Mutations in an antibody Fv against the ribonuclease VapC

The binder covers a face of bacterial ribonuclease VapC built around one helix, where exposed phenylalanines lie beside an aspartate, a serine and several arginines. Neighbouring helices and loops extend this hydrophobic patch and give it a charged rim.

Target sequence: MIFDTDVLIWTFRGSRKAAACIEGSEDRSISVISLMELLQGARDGRDARLIKDFLRSFGFRTVPLTENIGHRAVIYMEQHALRSGLRVADALIAATAVENVQPLLSGDSRHFRTIAGLDLIAFKS

Starting Fv: VH: EVQLVESGGGLVQPGGSLRLSCAASGFTIRRDSIHWVRQAPGKGLEWVASIFPQDGSSSYADSVKGRFTISADTSKNTAYLQMNSLRAEDTAVYYCARLGFTLSSYGEISFYIAYWGQGTLVTVSS VL: DIQMTQSPSSLSASVGDRVTITCRASQSISNYVAWYQQKPGKAPKLLIYSNSYLESGVPSRFSGSRSGTDFTLTISSLQPEDFATYYCQQRDSSSYTITFGQGTKVEIK

This is the structural model for those sequences.
Amino acid sequence: MIFDTDVLIWTFRGSRKAAACIEGSEDRSISVISLMELLQGARDGRDARLIKDFLRSFGFRTVPLTENIGHRAVIYMEQHALRSGLRVADALIAATAVENVQPLLSGDSRHFRTIAGLDLIAFKS
Amino acid sequence: EVQLVESGGGLVQPGGSLRLSCAASGFTIRRDSIHWVRQAPGKGLEWVASIFPQDGSSSYADSVKGRFTISADTSKNTAYLQMNSLRAEDTAVYYCARLGFTLSSYGEISFYIAYWGQGTLVTVSS
Amino acid sequence: DIQMTQSPSSLSASVGDRVTITCRASQSISNYVAWYQQKPGKAPKLLIYSNSYLESGVPSRFSGSRSGTDFTLTISSLQPEDFATYYCQQRDSSSYTITFGQGTKVEIK
Repeated sequence: MIFDTDVLIWTFRGSRKAAACIEGSEDRSISVISLMELLQGARDGRDARLIKDFLRSFGFRTVPLTENIGHRAVIYMEQHALRSGLRVADALIAATAVENVQPLLSGDSRHFRTIAGLDLIAFKS
Repeated sequence: EVQLVESGGGLVQPGGSLRLSCAASGFTIRRDSIHWVRQAPGKGLEWVASIFPQDGSSSYADSVKGRFTISADTSKNTAYLQMNSLRAEDTAVYYCARLGFTLSSYGEISFYIAYWGQGTLVTVSS
Repeated sequence: DIQMTQSPSSLSASVGDRVTITCRASQSISNYVAWYQQKPGKAPKLLIYSNSYLESGVPSRFSGSRSGTDFTLTISSLQPEDFATYYCQQRDSSSYTITFGQGTKVEIK
């Protein structure tokens, strides 16, 4: 399962429902884009170390970008950016899930639900 | 119910070797780190080693580096501590442990040992 | 290289006394500690996580707090079953290590 960035942010902010989703998954993955977003949001080096420790200690696999992920993300931007405001990070995360044949868990499902071939699991807080 | 059951303790001579096992139930060790903590008789708790099964990486206390090896077998849901070149100061009860993280602090994460095994005694004496 | 200095190393107190145990971190690396109770011949038992939150089933006479690098466990009215050794613990997320205080033995007079 690929976790969208917002699920990890909610976990770090004390959401028990988000934490339960992580604890209940045997196969935990994030896009490298989500890692970058988490590091970008860190206040200082302490926060960055805590984020990395959490991902390591609870066995998250960071899925790299590939040529095919990039190509698919461009297609998603052509189809959805102007119509629904799909952001670059969301396109790359969705493309990562589709290319790796994994469901995507996200709390902001509005942008993802129109993407064909995406196995979207909506997280509600 | 989460359980950790240690086994493999016993009496061994200095310079000898022993392998401890930690059988997990109620969760899979495939994605969770496993930790060993020891306690010498009448002494405090000392962290010994950790394994991170996703990437196979491990960390060791300086007192055991080069002598102890932590490993895991996910098909058996079991972690191991291989102890070589044993010394009298390695005499202790060895606990297997699993981390938890806090859900109650807004914007901050803390880590604690949520689960302890019952311990297995290792005695190193001639 | 972070150390947790726990004080006192032992104490004797009467039933009903207020008992205070302190851990001091050598550096401000973590804002949070956990507290464990260990009775003779038993594995440690989690009492408090994230400085002040009681684990399920822990009596309300136990409380924890933080001031800077000082972390405190308080037993408001000591009971006979509170005879035990108490440990603080933190995680160093830069080295992925776990550090315990050296322990405080609480004896009932």

All structures are computed, and each change in binding reflects how a prediction model rates the variant's interface, not a measurement. Binder residues are marked VH or VL and numbered sequentially along each chain; unmarked residues belong to VapC. Each variant is made from, and compared with, the reference, the best design so far.

VH F111Y is predicted to be very harmful. In the reference, VH Phe111 of CDR-H3 rests against Asp53, Phe54 and Phe58, whereas the variant has no reliable bound arrangement. The added hydroxyl probably finds too little room, or no partner, in this largely nonpolar site.

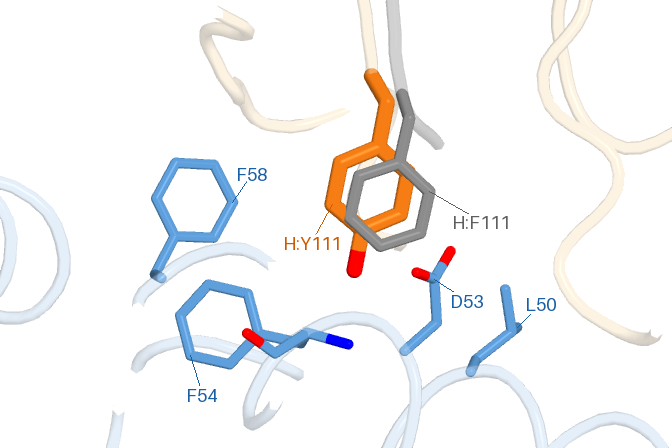
VH F111Y beside Leu50, Asp53, Phe54 and Phe58, with the old side chain gray, the new one orange and target residues blue. Here and below, any dashes link polar atoms that lie close in one sampled model; the text counts only contacts that most of the models share.

With VH F101S, the modelled interaction stays about the same. This CDR-H3 ring lies against Thr11, Ala19, Glu23, Phe54 and Phe58. Serine gives up that packing but hydrogen bonds to Glu23, and VH Leu99 gains contact with Phe58, which may compensate. The reference is unchanged.

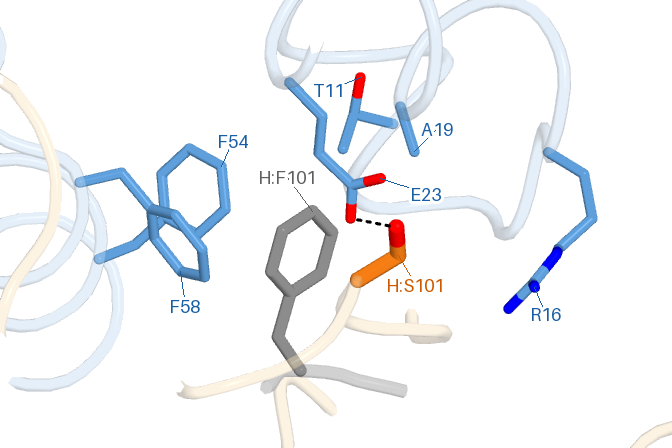
VH F101S with Thr11, Ala19, Glu23, Phe54 and Phe58.

VL R91G/Y96A makes the modelled interaction much weaker. In CDR-L3, VL Arg91 forms a salt bridge with Asp53 and a hydrogen bond with Ser57, while VL Tyr96 leans on Asp53 and Arg56. Without both side chains the Fv cannot be placed with confidence, though their shares of the loss cannot be separated here.

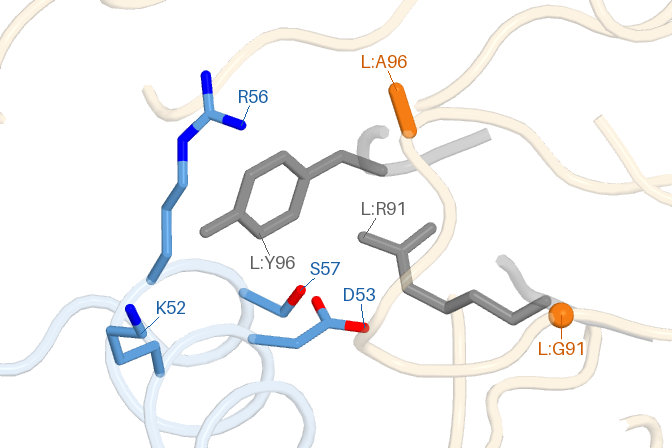
VL R91G/Y96A laid onto the reference pose, near Asp53, Arg56 and Ser57.

VH F101Y is predicted to be harmless, but brings no gain and is not kept. Tyrosine preserves the contacts with Thr11, Phe54 and Phe58 and loses those with Ala19 and Glu23. This site apparently accommodates a hydroxyl more easily than VH position 111 does.

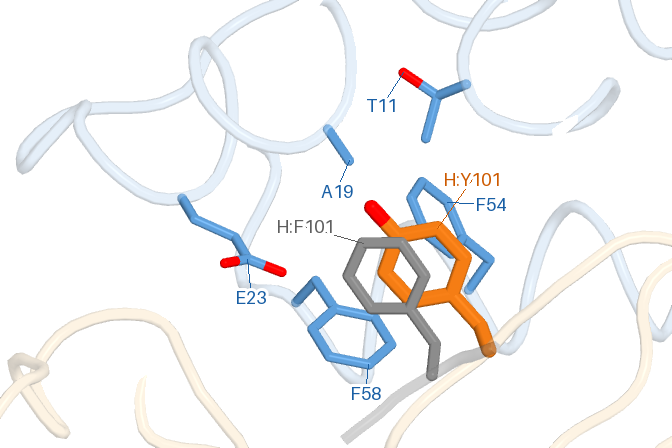
VH F101Y among Thr11, Ala19, Glu23, Phe54 and Phe58.

For VH S33E/Y106G, the prediction is a large loss. VH Ser33 in CDR-H1 sits against Ser57 and bonds to its backbone through both main chain and hydroxyl; VH Tyr106 in CDR-H3 has no consistent contact. The variant has no dependable pose. Crowding by glutamate is a plausible cause, but glycine could also loosen CDR-H3.

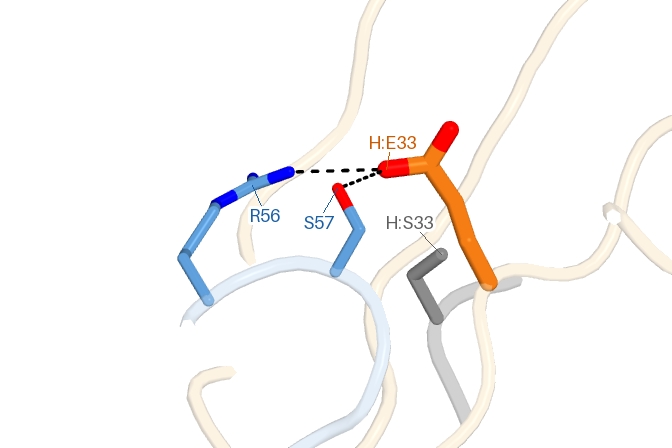
VH S33E next to Arg56 and Ser57.

VH D32S makes the modelled interaction much stronger and gives the new reference. The CDR-H1 aspartate forms a salt bridge with Arg28, whereas serine nestles against Phe58. Contacts shift along the loop: VH Thr28 hydrogen bonds to Glu26, and VH Arg31 pairs with Glu26 and bonds to the Glu23 backbone, while backbone bonds to Glu26, Ser57 and Gly59 are lost. A small neutral residue may let the loop settle better between Phe58 and the acidic rim, outweighing the lost salt bridge.

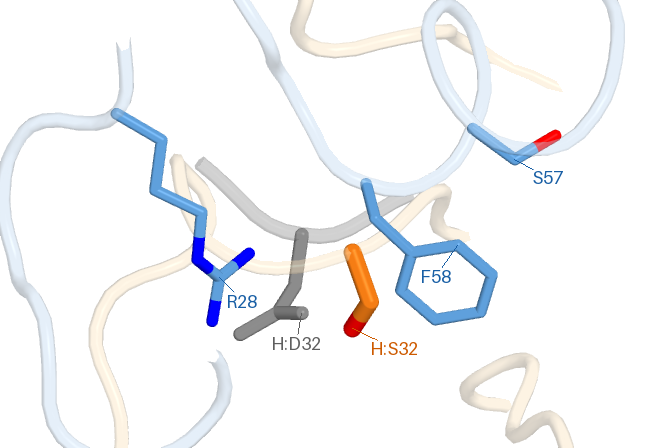
VH D32S with Arg28, Ser57 and Phe58.

VH S58T/Y106K is predicted to be neutral and is not carried forward. Before and after, VH position 58 in CDR-H2 only grazes Arg56, and VH position 106 only grazes Arg43, which fits the lack of effect.

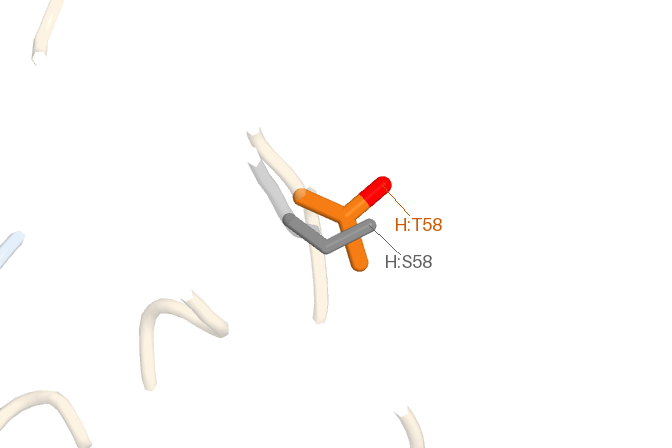
VH S58T, with no target residue near enough to draw.

VH L103M/Y106K is predicted to be helpful, and both mutations join the reference. In CDR-H3, VH Leu103 touches Phe12 and Gly14, while methionine touches only Phe12. VH Lys106 now hydrogen bonds to Arg43 through its backbone. Because the lysine brings no gain in the previous variant, a better fit of flexible methionine may matter, alone or together with it, but neither is tested singly.

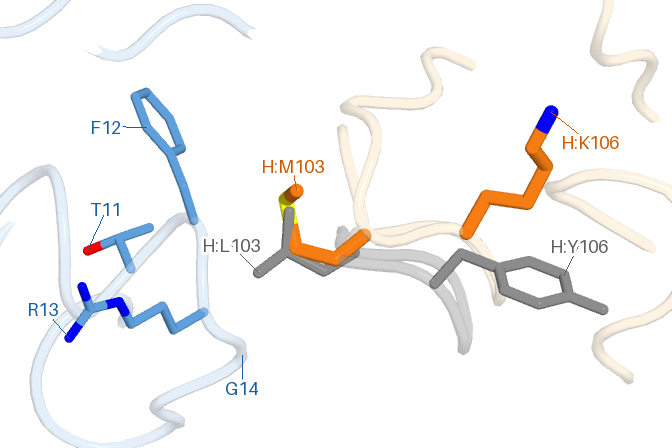
VH L103M/Y106K with Thr11, Phe12, Arg13 and Gly14.

The modelled interaction gets far weaker with VH F101Y/F111N. Both original rings meet Phe54 and Phe58, with VH Phe111 also reaching Leu50 and Asp53, and the variant lacks a trustworthy pose. Since VH F101Y alone is tolerated in the starting design, the small polar asparagine is the likelier cause.

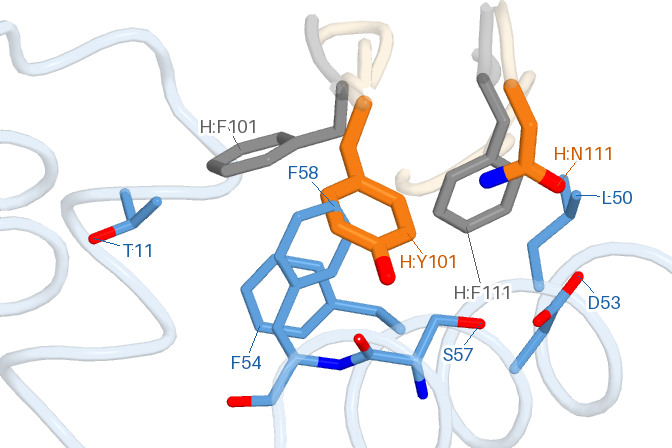
VH F101Y/F111N superimposed on the reference pose, with Thr11, Leu50, Asp53, Phe54 and Phe58.

VH G100R is predicted to do considerable harm. The CDR-H3 glycine only brushes Phe58, and arginine makes little contact with either Phe58 or Glu23. VH Asp55 gains a salt bridge with Arg56, but VH Ser32 leaves Phe58 and VH Arg31 loses its bonds to Glu23 and Glu26. The added bulk seems to displace CDR-H1.

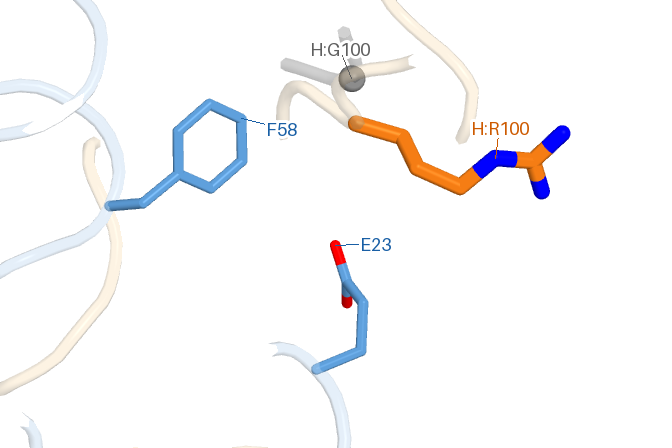
VH G100R near Glu23 and Phe58.

Combining VH R31H/VL N31W weakens the modelled interaction. Histidine bonds to the backbone of Ser25 and Glu26 but lacks the arginine's salt bridge with Glu26. In CDR-L1, tryptophan still touches Arg46 but drops the asparagine's hydrogen bond to it. VH Ser32 and VH Leu99 also come off Phe58, and either mutation could be responsible.

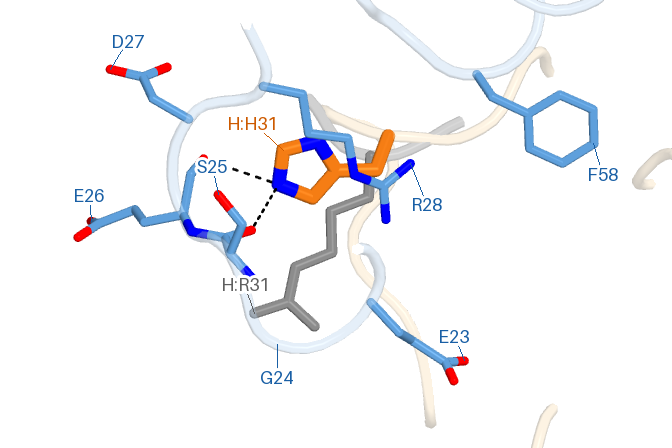
VH R31H beside the stretch from Glu23 to Arg28, and Phe58.

VL Y96S is predicted to be severely harmful. The tyrosine lies across Asp53 and Arg56, and with serine no convincing complex emerges. This single mutation shows that the ring matters to the prediction even with VL Arg91 present, probably because serine is too short to cover those side chains.

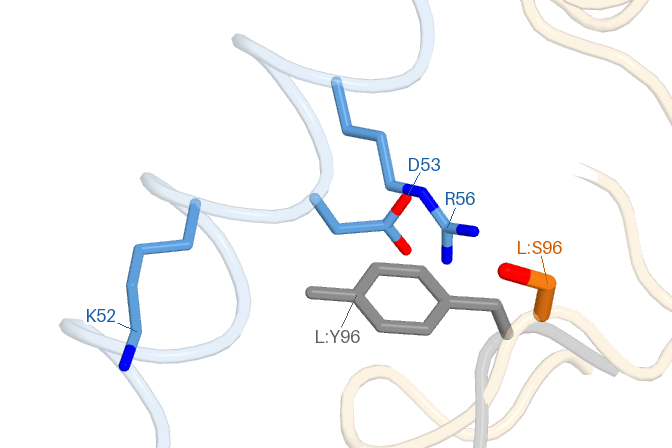
VL Y96S laid onto the reference pose, with Lys52, Asp53 and Arg56.

With VH L99F, the modelled interaction gets much weaker. The CDR-H3 leucine fits against Phe58, but phenylalanine only skims Ser57 and Phe58. VH Ser32 also loses Phe58, and VH Phe52 loses Ser57. Despite some new contacts elsewhere, the larger ring appears to wedge apart a close fit.

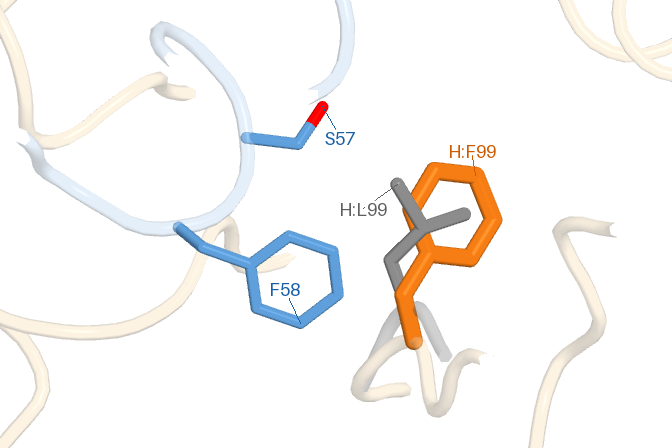
VH L99F next to Ser57 and Phe58.

VH F101D brings a large predicted loss. The reference ring covers Thr11, Phe54 and Phe58, and the variant cannot be positioned reliably. Serine is tolerated here in the starting design, so losing the ring is probably not the whole explanation. A negative charge between the hydrophobic patch and Glu23 is the more likely problem.

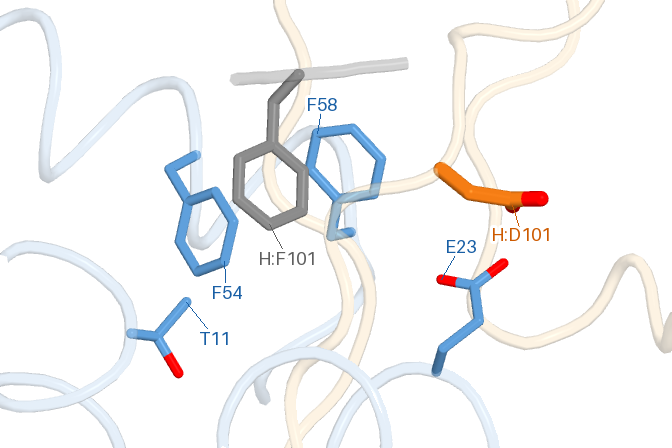
VH F101D with Thr11, Glu23, Phe54 and Phe58.

VH R30K/VL S93I is predicted to be very harmful. VH Arg30 has only marginal contacts, and lysine has no steady ones. In CDR-L3, isoleucine keeps the serine's packing against Arg49, Leu50 and Asp53 but cannot hydrogen bond to Asp53. VH Arg31 also loses its Glu26 salt bridge and its bond to Glu23, so the damage could arise in either chain.

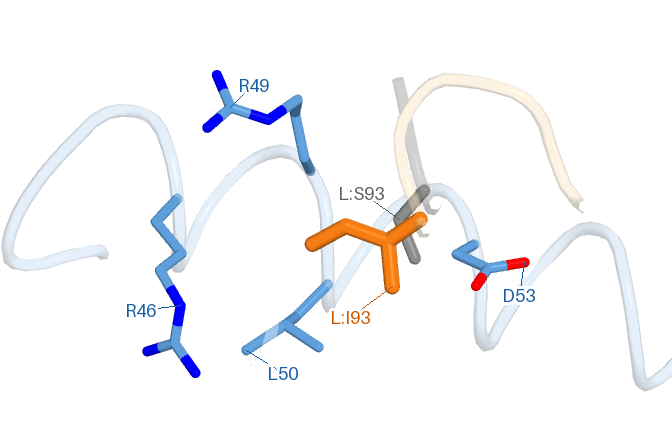
VL S93I among Arg46, Arg49, Leu50 and Asp53.

VH G100H leaves the modelled interaction weaker. Histidine, like glycine, scarcely reaches Phe58, so the contacts do not explain the result. Taken with the arginine variant, it suggests that the loop needs glycine's small size or backbone freedom.

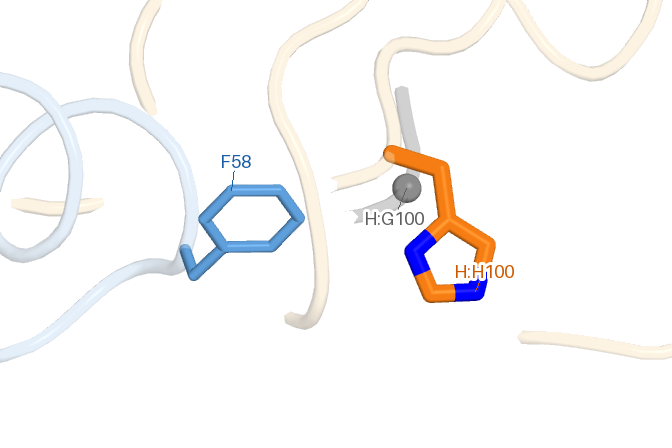
VH G100H near Phe58.

The best design overall is VH D32S/L103M/Y106K with VL unchanged. It has a confidently modelled interface and is predicted to bind much more strongly than the start.

Final Fv: VH: EVQLVESGGGLVQPGGSLRLSCAASGFTIRRSSIHWVRQAPGKGLEWVASIFPQDGSSSYADSVKGRFTISADTSKNTAYLQMNSLRAEDTAVYYCARLGFTMSSKGEISFYIAYWGQGTLVTVSS VL: DIQMTQSPSSLSASVGDRVTITCRASQSISNYVAWYQQKPGKAPKLLIYSNSYLESGVPSRFSGSRSGTDFTLTISSLQPEDFATYYCQQRDSSSYTITFGQGTKVEIK

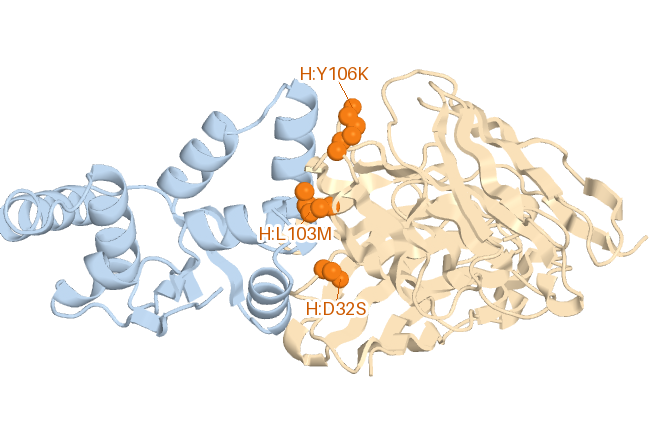
The final complex, with VapC pale blue, the Fv pale orange and the side chains of VH D32S/L103M/Y106K as orange spheres.

The predictions favor a binder that covers Phe12, Leu50, Phe54 and Phe58 with closely fitting nonpolar side chains from CDR-H3: phenylalanine at VH 111 and leucine at VH 99, supported by VH Met103 and the untested VH Ile109. VH 101 accepts phenylalanine, tyrosine or serine. Around Asp53 and Arg56, they favor the ring of VL Tyr96, along with the polar partners VL Arg91 and VL Ser93, although the evidence for those two comes from paired mutations. In CDR-H1, they favor a small neutral residue at VH 32, and probably serine at VH 33 against Ser57 and arginine at VH 31 facing Glu26. The changes to avoid are added polarity at VH 111, negative charge at VH 101, extra bulk at VH 99 or VH 100, and removal of the ring at VL 96.